# Antibody Fv variants against Faa4p

The target is the long chain fatty acid-CoA synthetase Faa4p from Mycobacteriaceae.

Target sequence: MPMQPTLRRAQSLRSSRTHRKSFPTIGQSFDIEVTRETSGWLIRIPEIGGVTRARHRATVELAAREYIAERTGIPIGYIAIFVARETG

Starting Fv, numbered sequentially along its heavy (H:) and light (L:) chains: VH: QVQLVQSGAEVKKPGSSVKVSCKASGGSLYKYLISWVRQAPGQGLEYLGYILQALGIINYNEKFKGRVTITADKSTSTAYMELSSLRSEDTAVYYCARSGGVTGGGDGPFDVWGQGTMVTVSS VL: DVVMTQSPLSLPVTLGQPASISCRSSQSLLFEVGNNYLNWFQQRPGQSPRRLIYKASNRASGVPDRFSGSGSGTDFTLKISRVEAEDVGVYYCMQNVDVPITFGQGTKLEIK

A model of the two together, with the target as the first chain:
């Protein structure tokens, strides 16, 4: 699975920020895949080969942003999360 | 253990361009965010931009209005920063710095710094 | 841009005494209910910067425990419990919540 399609989308978001009603201005988009577990949520971040977890579904996106910011150094306010797959 | 080794000092005339290199020794740059920061004599630190080559992402500080170009070469483990239309105000030491990467490693932002490259812009 | 303001800009200290450096940001560095994205760097004379603290209070690998960071939101402090001769240099705070990444003006620590 190539990482390039997501990277092109993310670069486009950085250069064009019009008509984004549901979200604040964002720079870099990452897809995540989330799976319910017995005691929380498993979060896979294929573009960086990352895995992390959150206790509650409501904090999944924050947990993903924090993980990505720490692994990449990208400022956390510039990280956008798109849930590409949710199981459970 | 990884070191970032930068190219040597340069003296440039106003209006010209400079390209500074940053080579990883004992490691790779491909999977790491590589940032460029400068420091004018007696002044503080100023961010220029970053590249994460493995993800194909680049960010530039808008202050430089397209005068900065950041690239990288996976085969030589080298990143480059080119600053065009040089002015006397661009006289500074230019640093590269590494942050975390796609597959892990690193301790967060700017955990390894190059030795710096002095660029002097004078007539 | 997030403006980072340090005080003092010059800090003469007697060997063995504590030192404290303040950093204020124009915007909160506490992202939602998570972490504070504030970092501290040391630049010794003639050297490249070296990271001391990340996420406000975490010491980077190899940094002596006499260095500590604290604060949240917009107000942050770097403390050196007992200043040593090798601590001479300039200290910078840096935010990595937003782009562009921005630094404070620097605090020059000198032994008097």
């Amino acid at each position: 699975m190539p990482m390039q399609p997501t990277l092109r989308r993310a670069q486009s978001l950085r250069s064009s920020r019009t008509h984004r009603k549901s979200f604040p201005t964002i720079g870099q988009s990452f897809d995540i895949e989330v799976t319910r577990e017995t005691s929380g949520w498993l979060i896979r971040i294929p573009e960086i080969g990352g895995v992390t977890r959150a206790r509650h579904r409501a904090t999944v996106e924050l947990a993903a942003r924090e993980y990505i910011a720490e692994r990449t150094g990208i400022p956390i306010g510039y990280i956008a999360i798109f849930v590409a797959r949710e199981t459970g | 253990q990884v070191q970032l080794v930068q190219s040597g000092a340069e003296v440039k005339k106003p209006g010209s361009s400079v390209k500074v290199s940053c080579k990883a020794s004992g490691g790779s740059l491909y999977k790491y965010l590589i940032s460029w920061v400068r420091q004018a004599p007696g002044q503080g630190l100023e961010y220029l931009g970053y590249i994460l080559q493995a993800l194909g992402i680049i960010n530039y500080n808008e202050k430089f209005k397209g005068r900065v170009t950041i690239t990288a070469d996976k085969s030589t483990s080298t990143a480059y920063m080119e600053l065009s239309s040089l002015r006397s105000e661009d006289t500074a030491v230019y640093y590269c710095a590494r942050s975390g990467g796609v597959t892990g490693g690193g301790d967060g932002p700017f955990d390894v710094w190059g030795q710096g490259t002095m660029v002097t812009v004078s007539s | 841009d997030v403006v980072m303001t340090q005080s003092p800009l010059s800090l003469p200290v007697t060997l063995g005494q504590p030192a404290s450096i303040s950093c204020r940001s124009s915007q909160s560095l506490l992202f939602e209910v998570g972490n504070n994205y504030l970092n501290w760097f040391q630049q010794r004379p003639g050297q490249s910067p070296r990271r001391l603290i990340y996420k406000a209070s975490n010491r980077a690998s190899g940094v002596p425990d006499r260095f500590s960071g604290s604060g949240s939101g917009t107000d942050f402090t770097l403390k050196i419990s007992r200043v040593e001769a090798e601590d001479v240099g300039v200290y910078y705070c840096m935010q990595n919540v937003d782009v562009p990444i921005t630094f404070g003006q620097g605090t020059k620590l000198e032994i008097k």

Every structure and every effect on binding described here is computed rather than measured in an experiment.

## Trial 1: H:Y50R

With H:Y50R in CDR-H2, the modelled interface deteriorates sharply. The tyrosine only grazes target I74 and P75, and the arginine variant cannot be placed reliably. A charge may be poorly tolerated beside this nonpolar stretch. The starting sequence remains the working design.

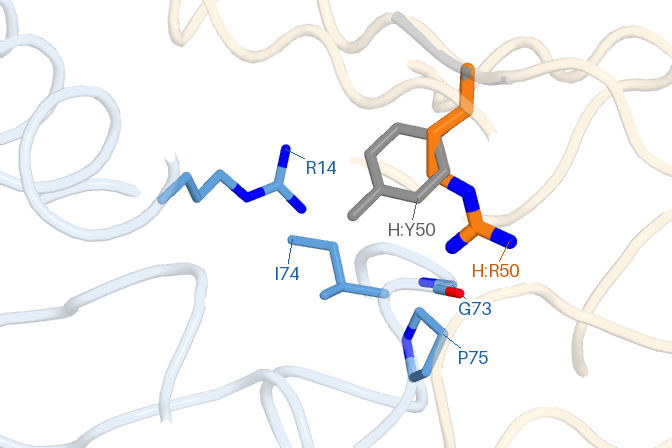
H:Y50R laid onto the earlier pose near target R14, G73, I74 and P75, with the old side chain gray, the new one orange and target residues blue. Each close-up shows one of several predicted models, with close polar atoms joined by dashes; the text follows the consensus of the predictions, so the two can differ.

## Trial 2: H:T103D

The CDR-H3 mutation H:T103D comes out ahead in the prediction and joins the working design. Both residues merely brush target R71, and the pose shifts. A negative charge near arginine is plausibly helpful, but no salt bridge appears, so the contacts leave the gain unexplained.

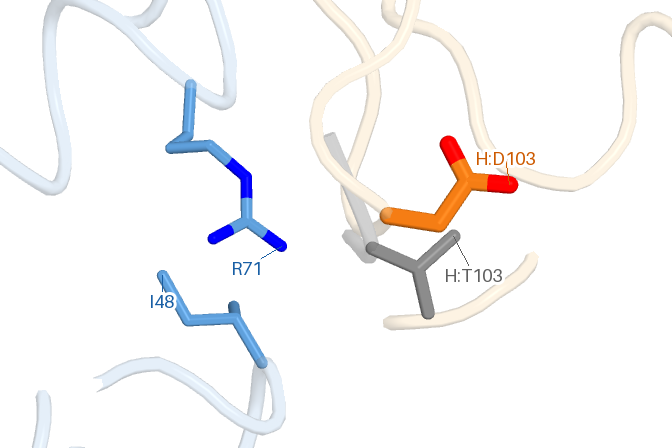
H:T103D beside target I48 and R71.

## Trial 3: H:I57Q

H:I57Q in CDR-H2 leaves the prediction about level and is not kept. Glutamine rests against target Q28 as isoleucine does and adds a hydrogen bond to it, while a shifted pose brings H:Y50 against target Y78. The new bond may only repay the cost of taking polar groups out of water.

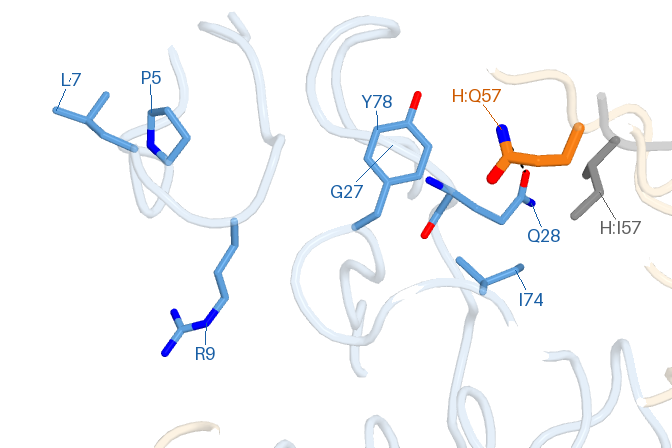
H:I57Q with target Q28, I74 and Y78.

## Trial 4: H:V102Y

The modelled interaction is essentially unchanged by H:V102Y in CDR-H3. Valine contacts target I48 and hydrogen-bonds through its backbone to target R71. In a shifted pose, tyrosine adds packing against target R71 and T72 and another backbone bond to R71. More contact brings no clear benefit here, so valine stays.

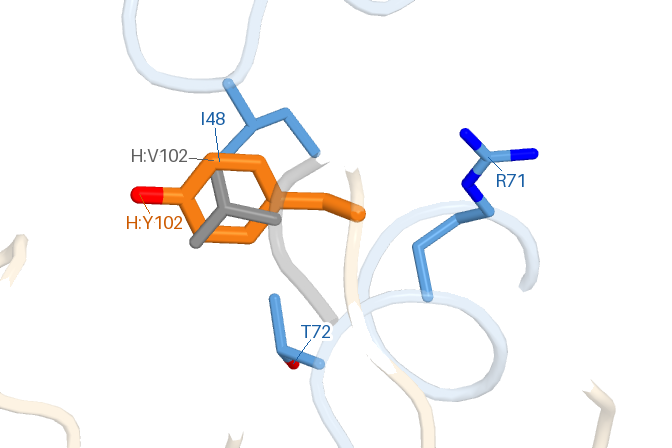
H:V102Y near target I48, R71 and T72, with the old binder laid onto the new pose.

## Trial 5: L:G34D and L:N96F

Together, L:G34D in CDR-L1 and L:N96F in CDR-L3 come out behind in the prediction and are dropped. L:D34 loses glycine's faint contact with target L62 and E66. L:F96 lies against target G73, I74 and P75 but lacks asparagine's backbone hydrogen bond to target I76. Either that loss or repulsion between aspartate and target E66 could be responsible.

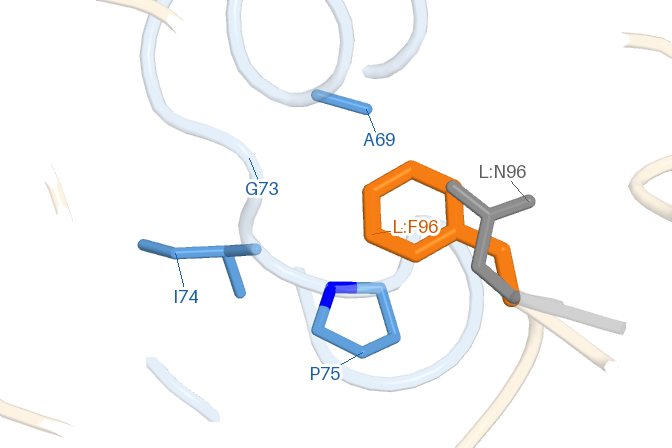
L:N96F with target A69, G73, I74 and P75.

## Trial 6: H:L55Q and L:K55R

The modelled interaction gets weaker with H:L55Q in CDR-H2 and L:K55R in CDR-L2, so neither is kept. Glutamine trades leucine's packing against target F30 and I48 for a hydrogen bond to the target E47 backbone. Arginine turns lysine's marginal contact with target E70 into a salt bridge, and L:Y37 gains a hydrogen bond to target E66. Lost hydrophobic packing may outweigh these polar gains, though the mutations are not tested separately.

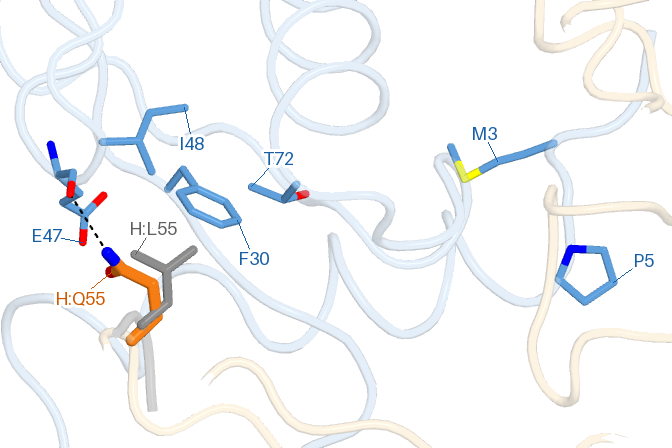
H:L55Q with target F30, E47 and I48.

## Trial 7: L:N35P

L:N35P in CDR-L1 makes little difference to the prediction, and asparagine stays. Proline has no donor to maintain the hydrogen bond to target E66. As the pose shifts, H:L33 leaves target G73 and H:N59 meets target Y78, so gains and losses may cancel.

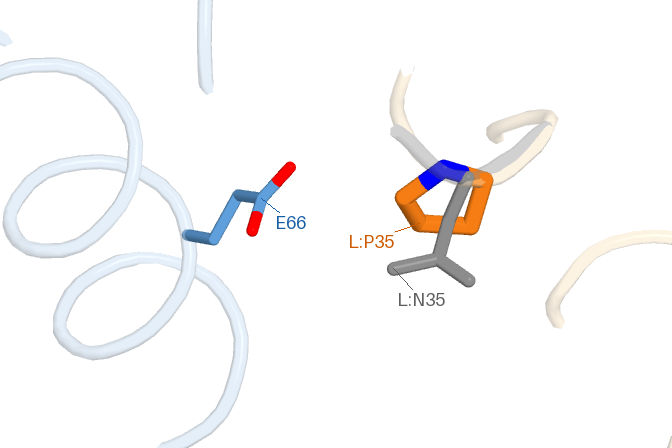
L:N35P beside target E66.

## Trial 8: L:I101V

Shortening a CDR-L3 side chain with L:I101V gives a near tie in the prediction. Isoleucine sits against target P75, which valine hardly reaches, suggesting that the extra carbon contributes little. The working design keeps isoleucine.

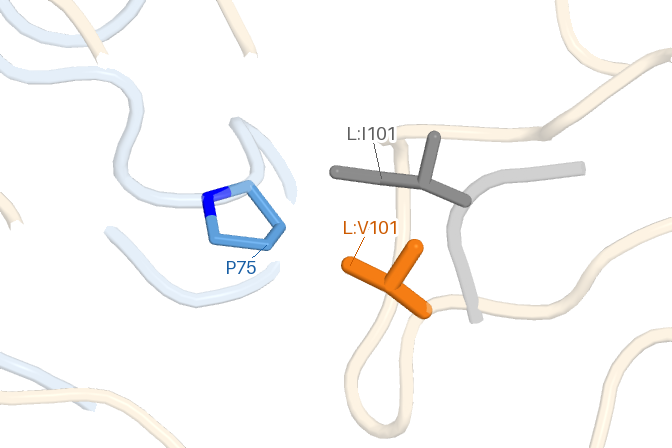
L:I101V beside target P75.

## Trial 9: H:I57L

The modelled interface holds steady with H:I57L in CDR-H2, which is not adopted. Although the pose moves, both isomers lie against target Q28. Since glutamine also fares similarly, this position appears tolerant of both shape and polarity.

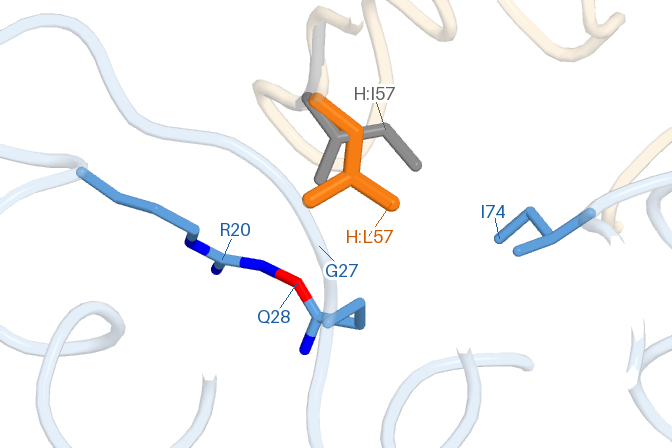
H:I57L near target Q28 and I74, with the old binder laid onto the new pose.

## Trial 10: L:V33N

With L:V33N in CDR-L1, the modelled interface improves, and the mutation is carried forward. Valine only skims target L62, whereas asparagine settles against both L62 and E66 on the target helix. A small amide probably suits this partly acidic surface better than a branched hydrocarbon does.

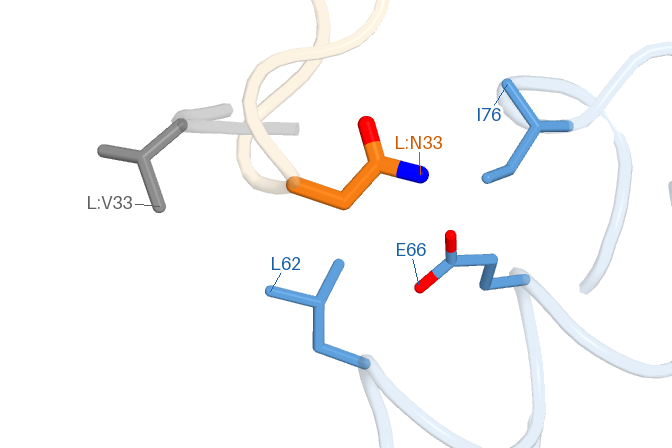
L:V33N near target L62, E66 and I76, with the old binder laid onto the new pose.

## Trial 11: H:A54R and H:L55Y

The CDR-H2 pair H:A54R and H:L55Y finishes about even in the prediction and is set aside. Alanine has no stable contact, while arginine brings a like charge near target R71. Tyrosine keeps leucine's contact with target I48 but cedes target F30 to H:I57. In the shifted pose, H:G101 and H:V102 lose their hydrogen bonds to target R71, and H:V102 leaves target I48. The contacts do not explain why this costs so little.

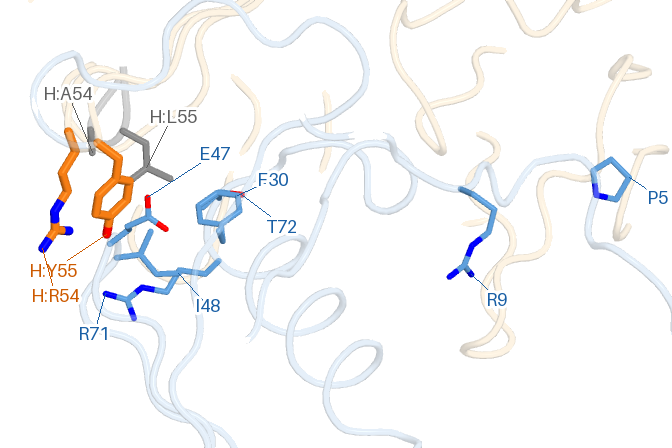
H:A54R and H:L55Y with target F30, I48 and R71.

## Trial 12: L:D98M

L:D98M in CDR-L3 has no clear effect on the modelled interaction and is not kept. Aspartate lightly touches target P75, G77 and Y78; methionine, in a shifted pose, brushes only P75. The longer nonpolar chain apparently finds no pocket to fill.

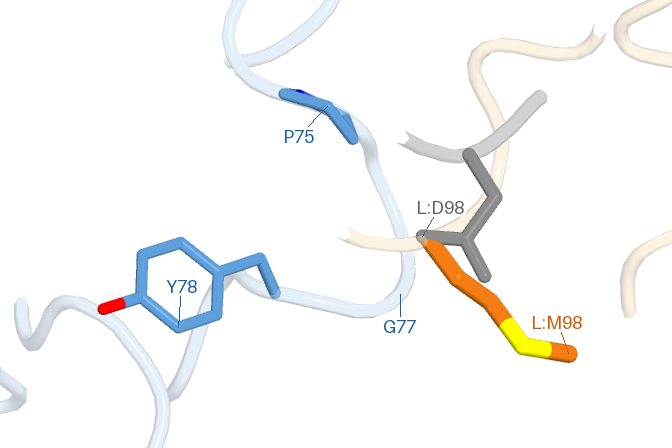
L:D98M with target P75, G77 and Y78.

## Trial 13: L:D98G

Removing that side chain with L:D98G leaves the prediction much the same. Of aspartate's glancing contacts, glycine retains only target P75. Neither charge nor size seems important at this peripheral position, and aspartate stays.

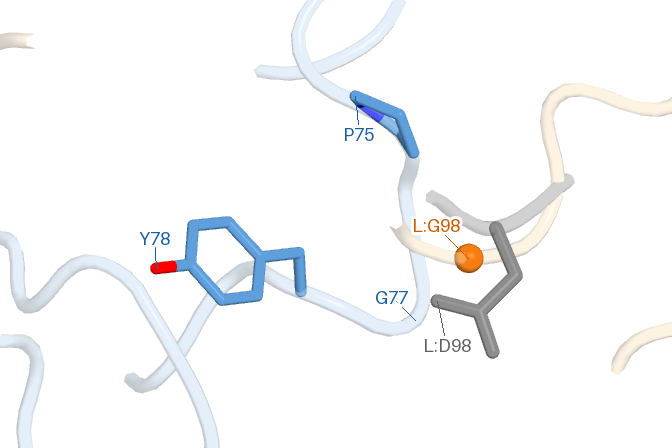
L:D98G with target P75, G77 and Y78.

## Trial 14: L:V99I

The CDR-L3 variant L:V99I roughly matches the working design in the prediction and does not replace it. Both branched side chains cover target P75 and Y78, although H:I57 loses contact with target I74. Valine appears large enough for this patch.

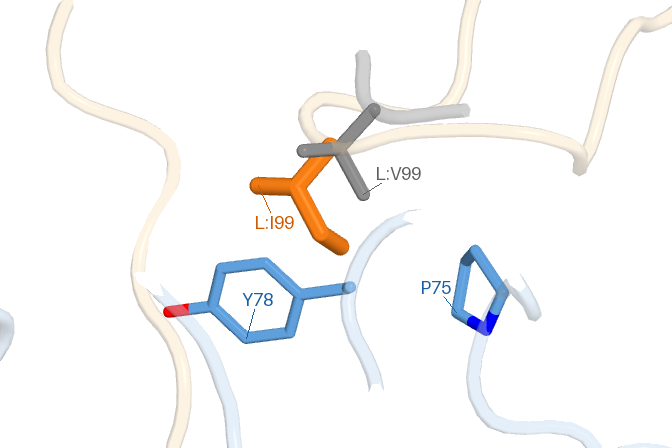
L:V99I with target P75 and Y78.

## Trial 15: L:F31R

L:F31R in CDR-L1 makes the modelled interaction weaker, so phenylalanine is retained. Its ring spans target L62, R65, I76 and G77, whereas arginine keeps only the I76 packing and puts a positive charge near R65. Three other contacts disappear: H:I57 with target I74, L:N33 with target L62, and the L:N35 hydrogen bond to target E66. Lost packing and repulsion probably both contribute.

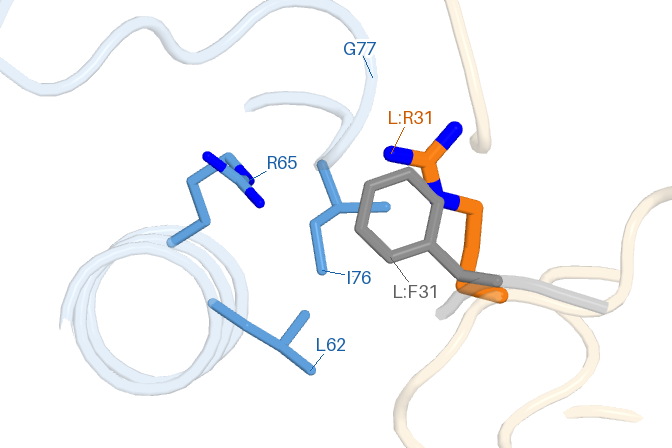
L:F31R with target L62, R65, I76 and G77.

## Trial 16: H:A54F and H:V102L

Combining H:A54F in CDR-H2 with H:V102L in CDR-H3 makes the modelled interaction stronger, and both enter the working design. Phenylalanine just reaches target E47, where alanine has no stable contact. Leucine preserves valine's contact with target I48 and backbone bond to target R71, and adds packing against target R71 and T72. That packing may help, but tyrosine reaches the same residues in trial 4 without a gain, so neither mutation can take the credit alone.

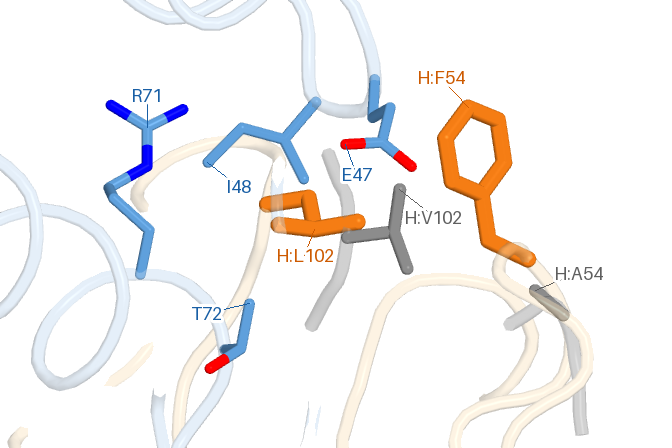
H:A54F and H:V102L with target E47, I48, R71 and T72.

## Trial 17: L:E32M

The prediction scarcely moves with L:E32M in CDR-L1, and glutamate stays. Both side chains lean on target L62, which suggests that this contact depends more on their nonpolar stems than on charge.

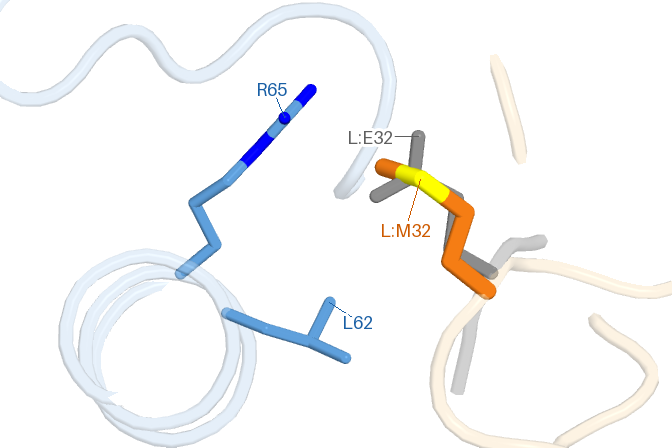
L:E32M with target L62 and R65.

## Trial 18: L:Y37W and L:I101L

With L:Y37W in CDR-L1 and L:I101L in CDR-L3, the modelled interface deteriorates, and the pair is dropped. Tryptophan keeps tyrosine's contact with target I76 and adds target A69 and E70, while leucine, like isoleucine, meets target P75. H:L33 and H:Y50 gain packing against target I74 and P75, respectively, but L:F31 loses target L62, R65 and G77. The bulkier ring may displace L:F31, although an effect of the leucine cannot be excluded.

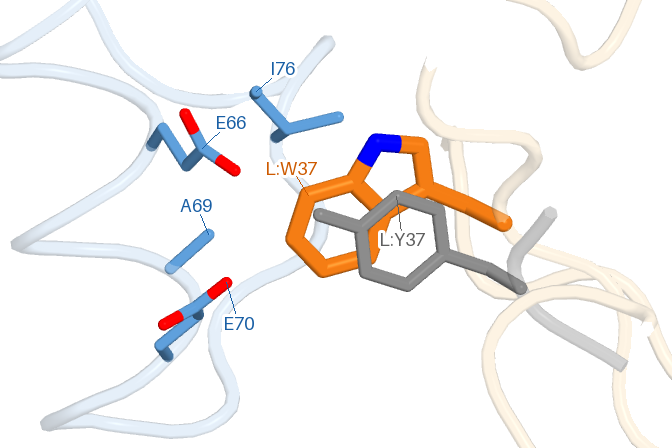
L:Y37W with target E66, A69, E70 and I76.

## The resulting design: H:A54F, H:V102L, H:T103D and L:V33N

The best design in the series carries these four mutations. It comes out far ahead of the start in the prediction, and its interface is modelled with confidence.

Final sequence: VH: QVQLVQSGAEVKKPGSSVKVSCKASGGSLYKYLISWVRQAPGQGLEYLGYILQFLGIINYNEKFKGRVTITADKSTSTAYMELSSLRSEDTAVYYCARSGGLDGGGDGPFDVWGQGTMVTVSS VL: DVVMTQSPLSLPVTLGQPASISCRSSQSLLFENGNNYLNWFQQRPGQSPRRLIYKASNRASGVPDRFSGSGSGTDFTLKISRVEAEDVGVYYCMQNVDVPITFGQGTKLEIK

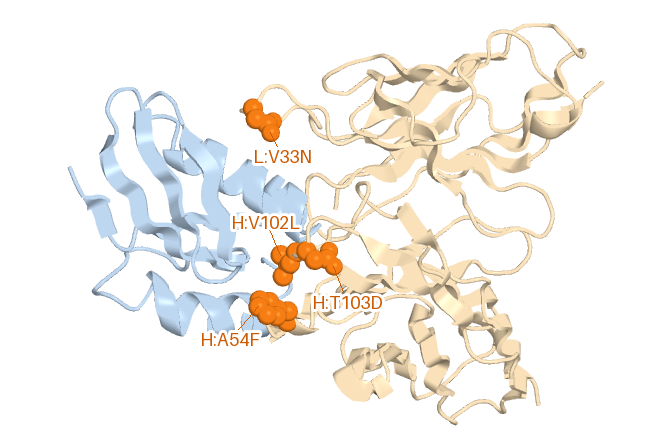
The whole final complex, with the target pale blue, the binder pale orange and side chains that differ from the start as orange spheres.

## What this target wants from a binder

The predictions favor nonpolar packing supported by hydrogen bonds. On the heavy chain, the leucines H:L55 and H:L102 together cover target F30, I48, R71 and T72, while the CDR-H3 backbone bonds to target R71. Acidic H:D103 is preferred to threonine nearby. H:F54 and H:L102 are supported only as a pair.

On the light chain, the favored arrangement has aromatic L:F31 across target L62, R65, I76 and G77, with L:Y37 also against I76. The small amide of L:N33 hydrogen-bonds to target E66 in the final model, and L:K55 forms a salt bridge with target E70. The L:V97 backbone bonds to target G77, and modest aliphatic residues at L:99 and L:101 suffice around target P75.

H:57, L:32, L:35 and L:98 tolerate the substitutions tried. The predictions disfavor arginine at H:50 or L:31. Less certainly, since the evidence comes from paired mutations, they disfavor new contacts that come at the expense of existing hydrophobic packing or backbone hydrogen bonds.